# A nanobody against hydrogenase 3 maturation protease: review of the variants

This site on the bacterial hydrogenase 3 maturation protease is made almost entirely of loops. It presents aliphatic and aromatic side chains alongside exposed backbone and acidic residues, so a binder has to cover nonpolar surface without leaving buried polar groups unpaired. All effects on binding described here, like the structures behind them, come from a prediction model and not from experiments.

Target sequence: MNLQSTKLNSNSATNLVLTVGNSMMGDDGAGPLLAERMAQQPLVDWQVIDGGSAPENVVHRIRALQPTRLIIVDAADMELPPGEIRIIDPERIAEMFIMSTHNLPLNFLIDQLKEDIREVIFVGIQPTLVAFYFPMTDIVKQAVETLYQQLPLWQGDGGFSHL

Starting nanobody: EVQLVESGGGLVQPGGSLTLSCAASGFISDLYVMAWYRQAPGKKRELVAGIFGDGETHYMDSVKGRFTISRDNAKNSVYLQMNSLRAEDTAVYYCARIRLIGTPGPDYMHWGQGTLVTVSS

Folding the sequences together gives this model.
């Protein structure tokens, strides 16, 4: 094995984005839009898994990839202006925008993944409108693009404030 | 408690026009998105058009250029001007008020009772 080539790949953070949300529900499609953006224009050292409304179903794929950094992205009602982006502690997620389609709350999923992954970060994007078949609002689309542009520059909490 | 009452439905020939009206008994300020949905027999309810508090509009592709949504907040009313009607536009049309996320309030979405539009020769 080429140690120099392996070291270059290993010294780059193995970064994974897990997106959560429903693209048919207005701003609840923020996560899926980021996944689409990354699929259309991939970033070096970043991978993405679209978890949709059931992120628990992709836990095995996440573990198989062995990322050193996992960023989970979802629309979250943080009582902030639309389009605001925040890092959210997992213990606060259960009391916020919990729109799970399954019995396993997202904070429990995060705690489980932290057993295997060095850095697990939850990023919330403040939605404006969540309704059947509405398009995502432009302010939330802009927030998704901001997050996408920050990914290749990511250090620590990506330059975003904590909630 | 808000109630939404639709009117203006009826029977019309293909190529004809109708104006639907929605009168709200409650407030429909800038903080609400107002919308028209429709449901044809045997089909799921679908969005037809929406109008945001700032006046921005959204239309489903099949009605673009033919339908116009408008709102008059002072009269607590929403309108749908339907032109160049087609047989596939036959449905019960529902007015909806959608509360924006992050604003306080009881119900997220309110529906009217519907008004029937039939496009038939």
């Amino acid at each position: 094995m080429n140690l120099q080539s392996t070291k270059l790949n290993s010294n780059s953070a193995t970064n994974l984005v897990l997106t959560v949300g429903n693209s048919m529900m207005g701003d609840d499609g923020a996560g899926p839009l980021l996944a689409e953006r990354m699929a259309q224009q991939p970033l070096v050292d970043w991978q993405v898994i679209d978890g949709g409304s059931a992120p628990e179903n992709v836990v095995h794929r996440i573990r198989a990839l062995q990322p050193t950094r996992l960023i989970i992205v979802d629309a979250a009602d943080m009582e902030l202006p639309p389009g605001e982006i925040r890092i959210i502690d997992p213990e606060r997620i259960a009391e916020m925008f919990i729109m799970s389609t399954h019995n396993l709350p997202l904070n429990f999923l995060i705690d489980q993944l932290k057993e295997d992954i060095r850095e697990v970060i939850f990023v919330g994007i403040q939605p404006t409108l969540v309704a059947f078949y509405f398009p995502m609002t432009d302010i939330v689309k802009q927030a998704v693009e901001t997050l996408y542009q920050q990914l290749p520059l990511w250090q620590g909490d990506g330059g975003f404030s904590h909630l | 408690e808000v109630q939404l009452v639709e009117s203006g439905g009826g029977l019309v020939q293909p190529g004809g026009s109708l104006t639907l009206s929605c009168a709200a008994s409650g407030f429909i300020s800038d903080l609400y998105v107002m919308a028209w949905y429709r449901q044809a027999p045997g089909k799921k309810r679908e969005l037809v058009a929406g109008i945001f508090g700032d006046g921005e509009t959204h239309y489903m592709d099949s009605v673009k250029g033919r339908f116009t949504i408008s709102r008059d907040n002072a009269k607590n009313s929403v309108y749908l001007q339907m032109n160049s009607l087609r047989a596939e536009d036959t449905a019960v049309y529902y007015c909806a008020r959608i509360r924006l996320i992050g604003t306080p309030g009881p119900d997220y979405m309110h529906w009217g009772q519907g008004t029937l539009v039939t496009v038939s020769s």

Residues are numbered sequentially along each chain, with no antibody numbering scheme. At the start, all three of the nanobody's complementarity-determining regions (CDRs) meet target Leu129 and Phe134. Its framework lies against target Phe132 to Phe134, and CDR3 reaches to target Asp77. Each round makes one mutation in the parent, the best design up to that point.

## Round 1: Ile101→Ala

Ile101 in CDR3 touches target Asp77, Pro127, Thr128 and Val130, and shares a backbone-to-backbone hydrogen bond with Thr128. Alanine is predicted to boost binding greatly and is carried forward.

It keeps the hydrogen bond and the Pro127 and Thr128 contacts, while the backbone of binder Gly102 gains a hydrogen bond to target Asp77. Removing a β-branched side chain, one that forks next to the backbone, may let the loop settle.

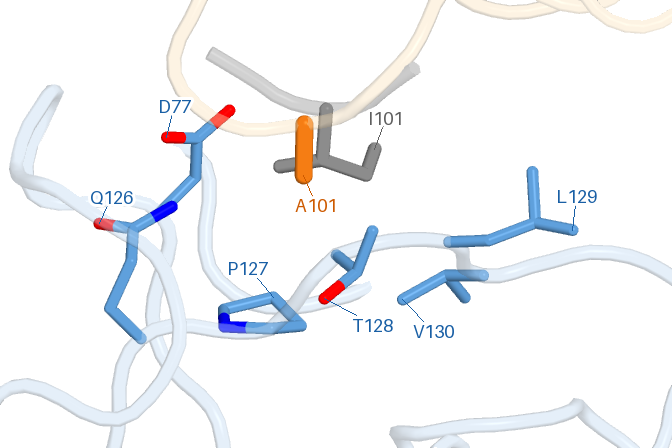
Ile101→Ala beside target Asp77, Pro127 and Thr128, with the old side chain gray, the new one orange and target residues blue. Dashes in these pictures mark polar contacts in a single prediction; only those that persist from model to model count as bonds in the text.

## Round 2: Gly102→Arg

Gly102 in CDR3 now bonds to target Asp77 through its backbone. With arginine here, the nanobody is far less likely to bind, by the model.

No reliable pose emerges. Although arginine's charge complements the nearby acids, the loop may have no room for it.

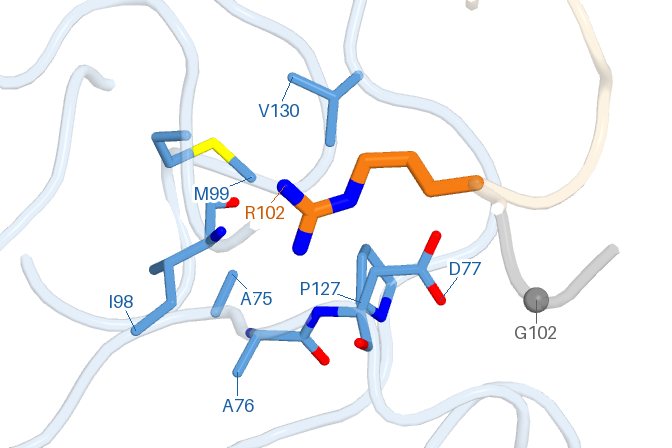
Gly102→Arg laid onto the parent's pose, near target Asp77, Met99 and Pro127.

## Round 3: Ala101→Leu

The binder's Ala101 rests against target Pro127 and Thr128. Leucine is expected to enhance affinity, and this variant becomes the parent.

Leu101 adds contacts with target Asp77, Met99 and Val130, the backbone hydrogen bonds persist, and binder Pro104 now meets target Glu79. Leucine branches farther out than isoleucine, so it probably fills the space without disturbing the loop.

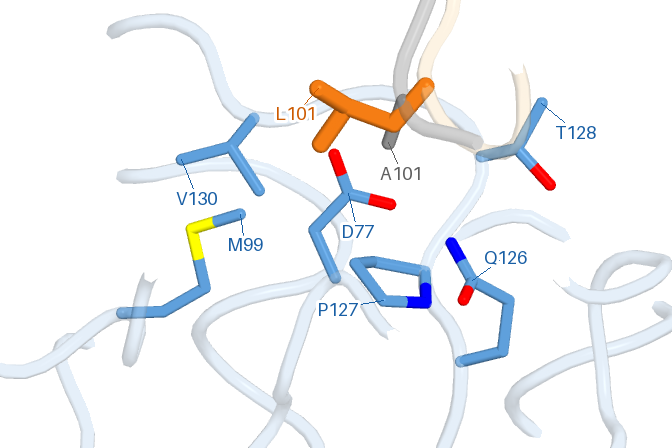
Ala101→Leu among target Asp77, Met99, Pro127, Thr128 and Val130.

## Round 4: Gly102→Ile

Isoleucine replaces binder Gly102, the backbone partner of target Asp77. The variant is predicted to bind much more weakly.

The model cannot place it with confidence. A nonpolar residue fares as poorly as a charged one, which suggests a limit of space or backbone geometry.

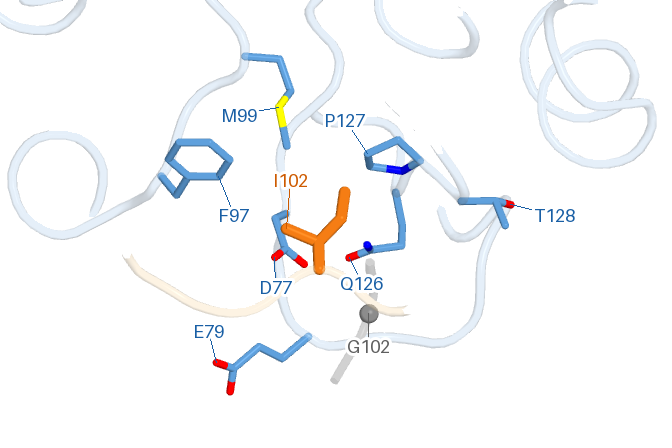
Gly102→Ile superimposed on the parent's pose, near target Asp77, Glu79 and Gln126.

## Round 5: Pro104→His

Pro104 in CDR3 lies against target Glu79. Histidine is expected to reduce affinity sharply.

His104 touches target Phe97 instead. Binder Leu101 loses its hydrogen bond to target Thr128, and framework Glu46 parts from target Tyr133. Such scattered changes suggest that proline's rigidity helps set the pose.

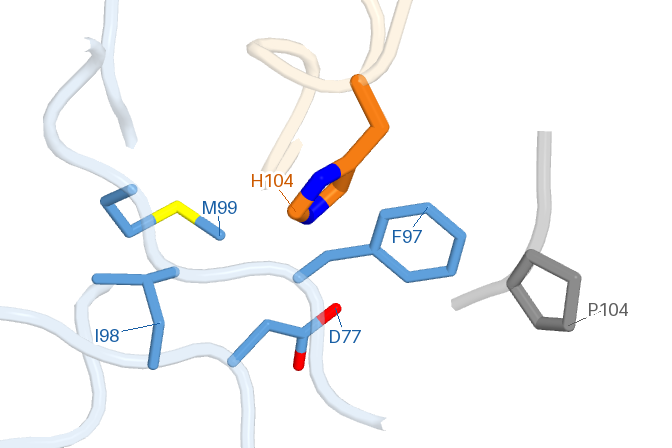
Pro104→His near target Asp77, Phe97 and Met99, with the parent laid onto the new pose.

## Round 6: His58→Trp

His58 in CDR2 contacts target Phe134 and Pro135. By the model, the tryptophan variant is less likely to bind.

Trp58 retains only Pro135, and binder Glu46 loses target Tyr133. The larger ring may fit this edge of the site less closely.

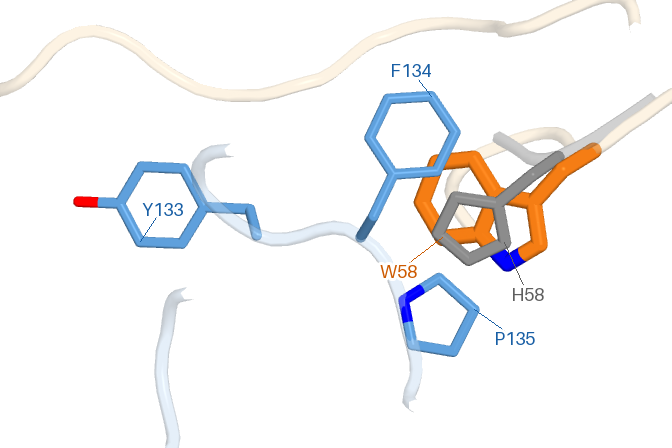
His58→Trp beside target Tyr133, Phe134 and Pro135.

## Round 7: Gly102→Val

Binder Gly102, hydrogen-bonded to target Asp77, becomes valine. This is predicted to diminish binding severely.

There is no dependable pose to inspect. Even a modest side chain may crowd the loop, or the backbone may need angles that favor glycine.

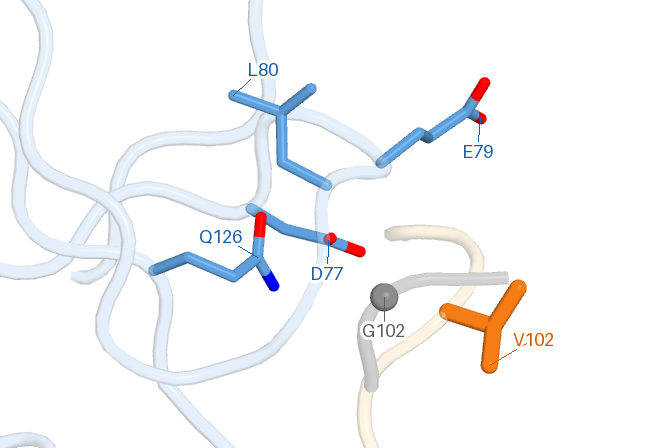
Gly102→Val placed on the parent's pose, near target Asp77, Glu79, Leu80 and Gln126.

## Round 8: Gly50→Leu

Gly50 in CDR2 only grazes target Phe134. Leucine makes the design much less likely to bind, by the model.

The predicted arrangement is uncertain. Glycine probably leaves room for the target's ring, which binder Val33, Ala35 and Leu47 also contact.

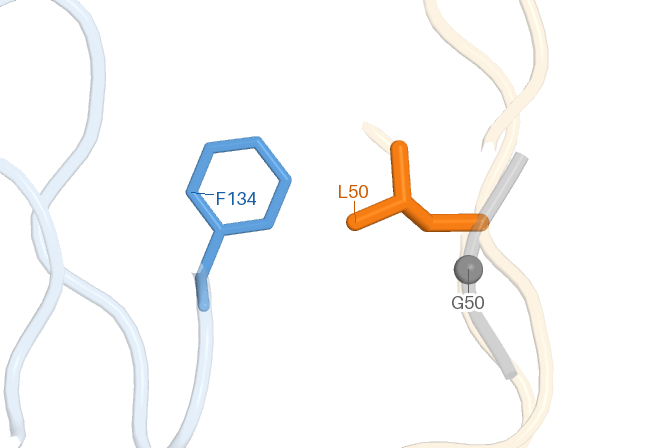
Gly50→Leu next to target Phe134.

## Round 9: Val33→Leu

Val33 in CDR1 sits against target Leu129 and Phe134. The leucine variant is predicted to bind more weakly.

Leu33 keeps both partners, but binder Ile98 loses them, and the bond from binder Gly102 to target Asp77 disappears. The longer side chain appears to displace CDR3.

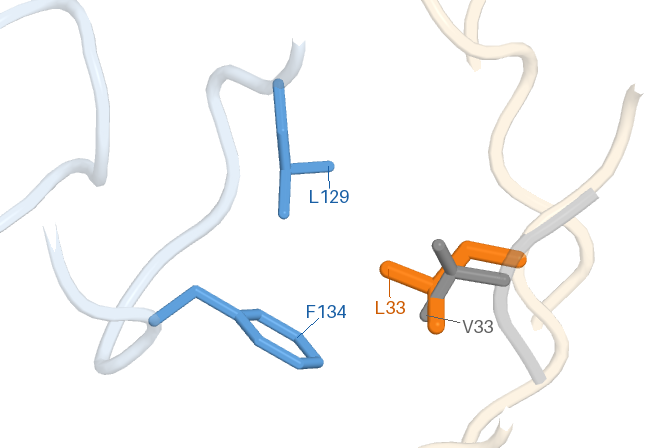
Val33→Leu with target Leu129 and Phe134.

## Round 10: Ile98→Phe

Ile98 in CDR3 touches target Leu129, Ala131 and Phe134. Phenylalanine leaves expected affinity about the same, so the parent keeps isoleucine.

The ring reaches the same residues, while binder Leu100 loses target Leu129. Extra bulk seems tolerated here without net benefit.

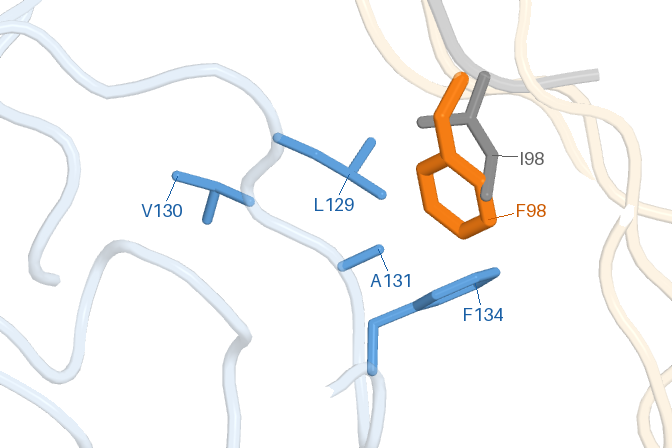
Ile98→Phe beside target Leu129, Ala131 and Phe134.

## Round 11: Leu100→Tyr

Leu100 in CDR3 leans on target Leu129. Tyrosine is predicted to diminish binding greatly.

Tyr100 contacts target Thr128 instead, and binder Pro104 separates from target Glu79. The long, polar-tipped ring may be unable to nest where leucine does, shifting the loop.

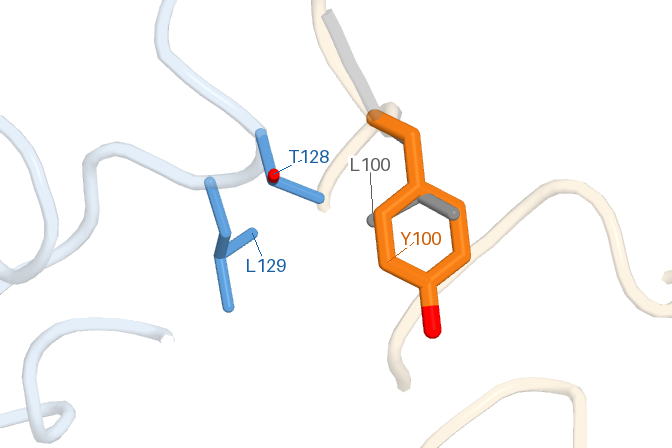
Leu100→Tyr near target Thr128 and Leu129.

## Round 12: Phe52→Trp

Phe52 in CDR2 contacts target Leu129 and Phe134. With tryptophan, the nanobody is predicted to bind more tightly, and the mutation joins Leu101 in the parent.

Trp52 keeps target Leu129, gives up Phe134 and reaches Thr128 and Thr137. The broader ring plausibly covers more surface while other binder residues still enclose Phe134.

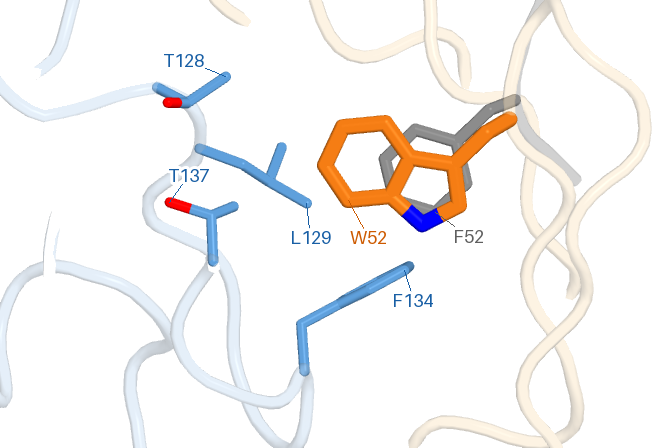
Phe52→Trp among target Thr128, Leu129, Phe134 and Thr137.

## Round 13: Gly102→Glu

Binder Gly102 still offers its backbone to target Asp77. Glutamate is expected to reduce affinity markedly.

Glu102 merely brushes target Pro82. Binder Leu101 loses target Asp77, and framework Met60 loses target Tyr133. Repulsion from the target's acids may contribute, but a need for glycine better explains all the substitutions here.

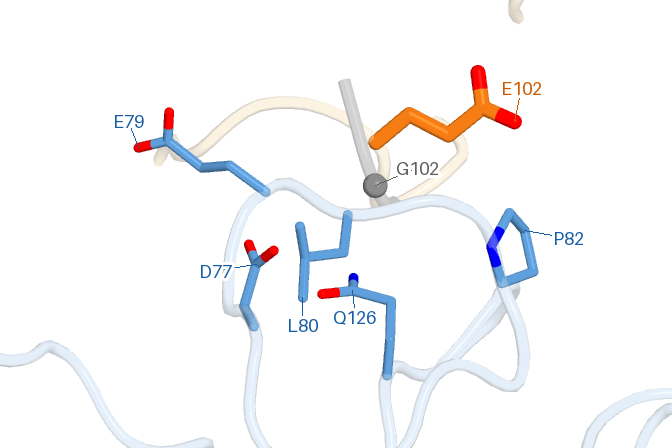
Gly102→Glu near target Asp77, Glu79 and Pro82.

## Round 14: Leu101→Val

Binder Leu101 touches target Asp77, Pro127, Thr128 and Val130. The valine variant is less likely to bind, by the model.

Val101 keeps these partners and also meets target Met99. However, binder Gly102, Pro104 and Met60 lose their respective links to target Asp77, Glu79 and Tyr133. As with isoleucine, β-branching may distort the loop.

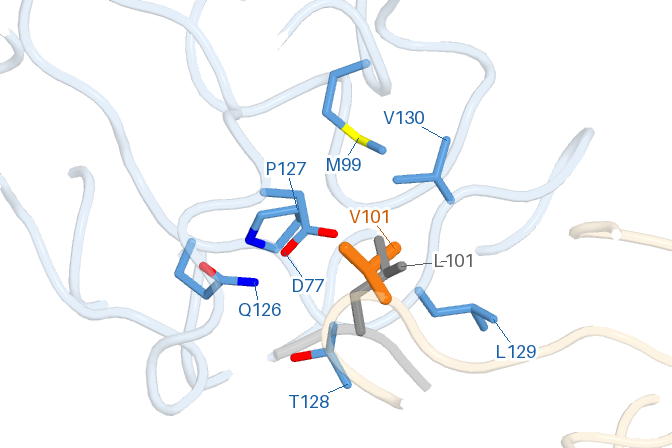
Leu101→Val beside target Asp77, Met99, Pro127, Thr128 and Val130.

## Round 15: Ile98→Val

In this parent, binder Ile98 contacts target Leu129 and Phe134. Shortening it to valine is predicted to diminish binding.

Val98 touches target Leu129 and Ala131 but misses Phe134. Isoleucine and phenylalanine both reach that ring, so length probably matters.

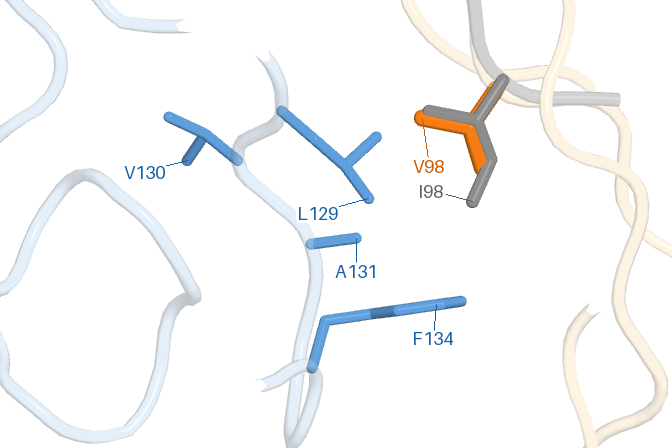
Ile98→Val with target Leu129, Ala131 and Phe134.

## Round 16: Pro104→Arg

Binder Pro104, resting against target Glu79, becomes arginine. The result is predicted to bind far more weakly.

Arg104 keeps the contact and forms a salt bridge with Glu79, so the contacts do not explain the outcome. Lost loop rigidity would fit both this variant and the histidine one.

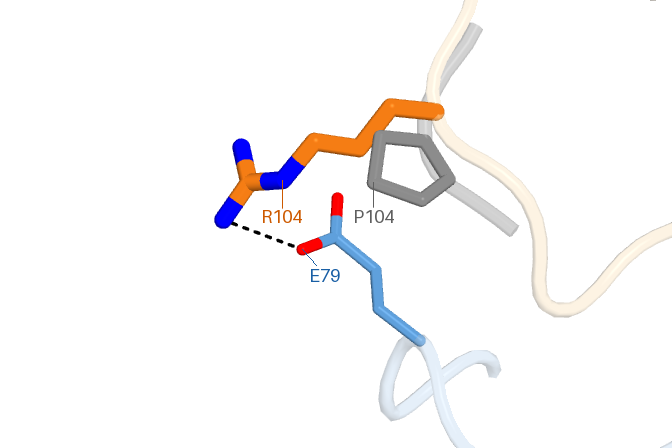
Pro104→Arg next to target Glu79.

## Round 17: Leu101→Phe

Phenylalanine replaces binder Leu101 against target Asp77, Pro127, Thr128 and Val130. The change is expected to reduce affinity.

Phe101 keeps the backbone bond to Thr128 but loses Val130, and binder Gly102, Pro104 and Met60 lose the same links as in round 14. The ring is probably too bulky for the loop to seat fully.

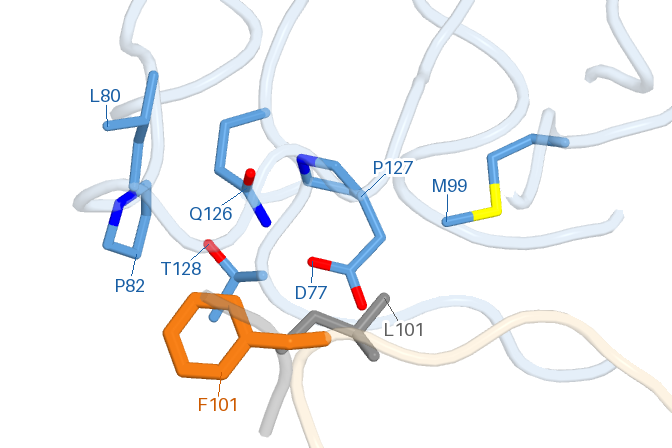
Leu101→Phe among target Asp77, Leu80, Pro127 and Thr128.

## Round 18: Leu101→Gly

Glycine removes the binder side chain that spans target Asp77, Pro127, Thr128 and Val130. By the model, this variant is far less likely to bind.

No pose is predicted with confidence. Since alanine is accommodated, glycine may both remove the remaining packing and make the loop too flexible beside binder Gly102.

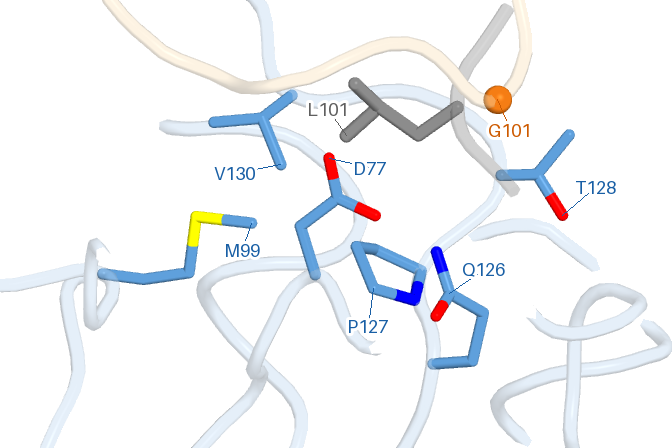
Leu101→Gly near target Asp77, Pro127, Thr128 and Val130.

## The final design: Phe52→Trp/Ile101→Leu

The highest-ranked design is the round 12 variant: EVQLVESGGGLVQPGGSLTLSCAASGFISDLYVMAWYRQAPGKKRELVAGIWGDGETHYMDSVKGRFTISRDNAKNSVYLQMNSLRAEDTAVYYCARIRLLGTPGPDYMHWGQGTLVTVSS

It is predicted to bind much more tightly than the start, although confidence in its modelled interface is only moderate.

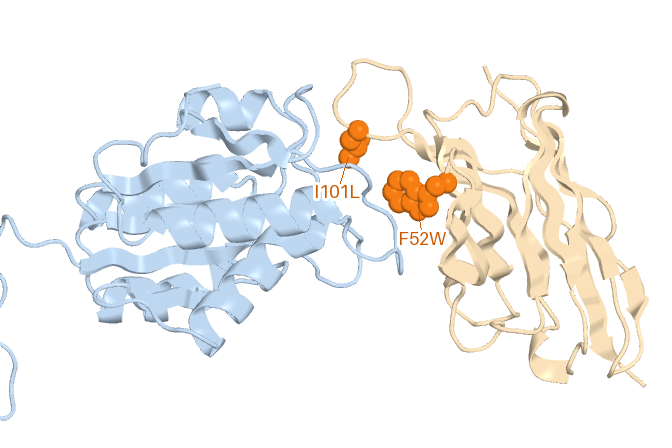
The whole final complex, with the target pale blue, the binder pale orange and the side chains from Phe52→Trp/Ile101→Leu as orange spheres.

## What this target wants from a binder

The predictions favor a close nonpolar fit around target Leu129 and Phe134. On the binder, that means compact Val33, broad Trp52, aliphatic Leu100 and a residue with at least isoleucine's reach at 98, with Gly50 apparently leaving room. Binder Tyr37 and Tyr108 hydrogen-bond to the target's backbone, but no variant tests their value.

Near target Asp77 and Thr128, the predictions favor backbone hydrogen bonds and the CDR3 residues that seem to support them: Leu101, Gly102 and Pro104. They argue against β-branching, phenylalanine or glycine at binder position 101, any side chain at 102, and extra bulk at 33, 50, 58 or 100. They also disfavor trading the loop's glycine or proline for a positive charge, even with the target's acids close by.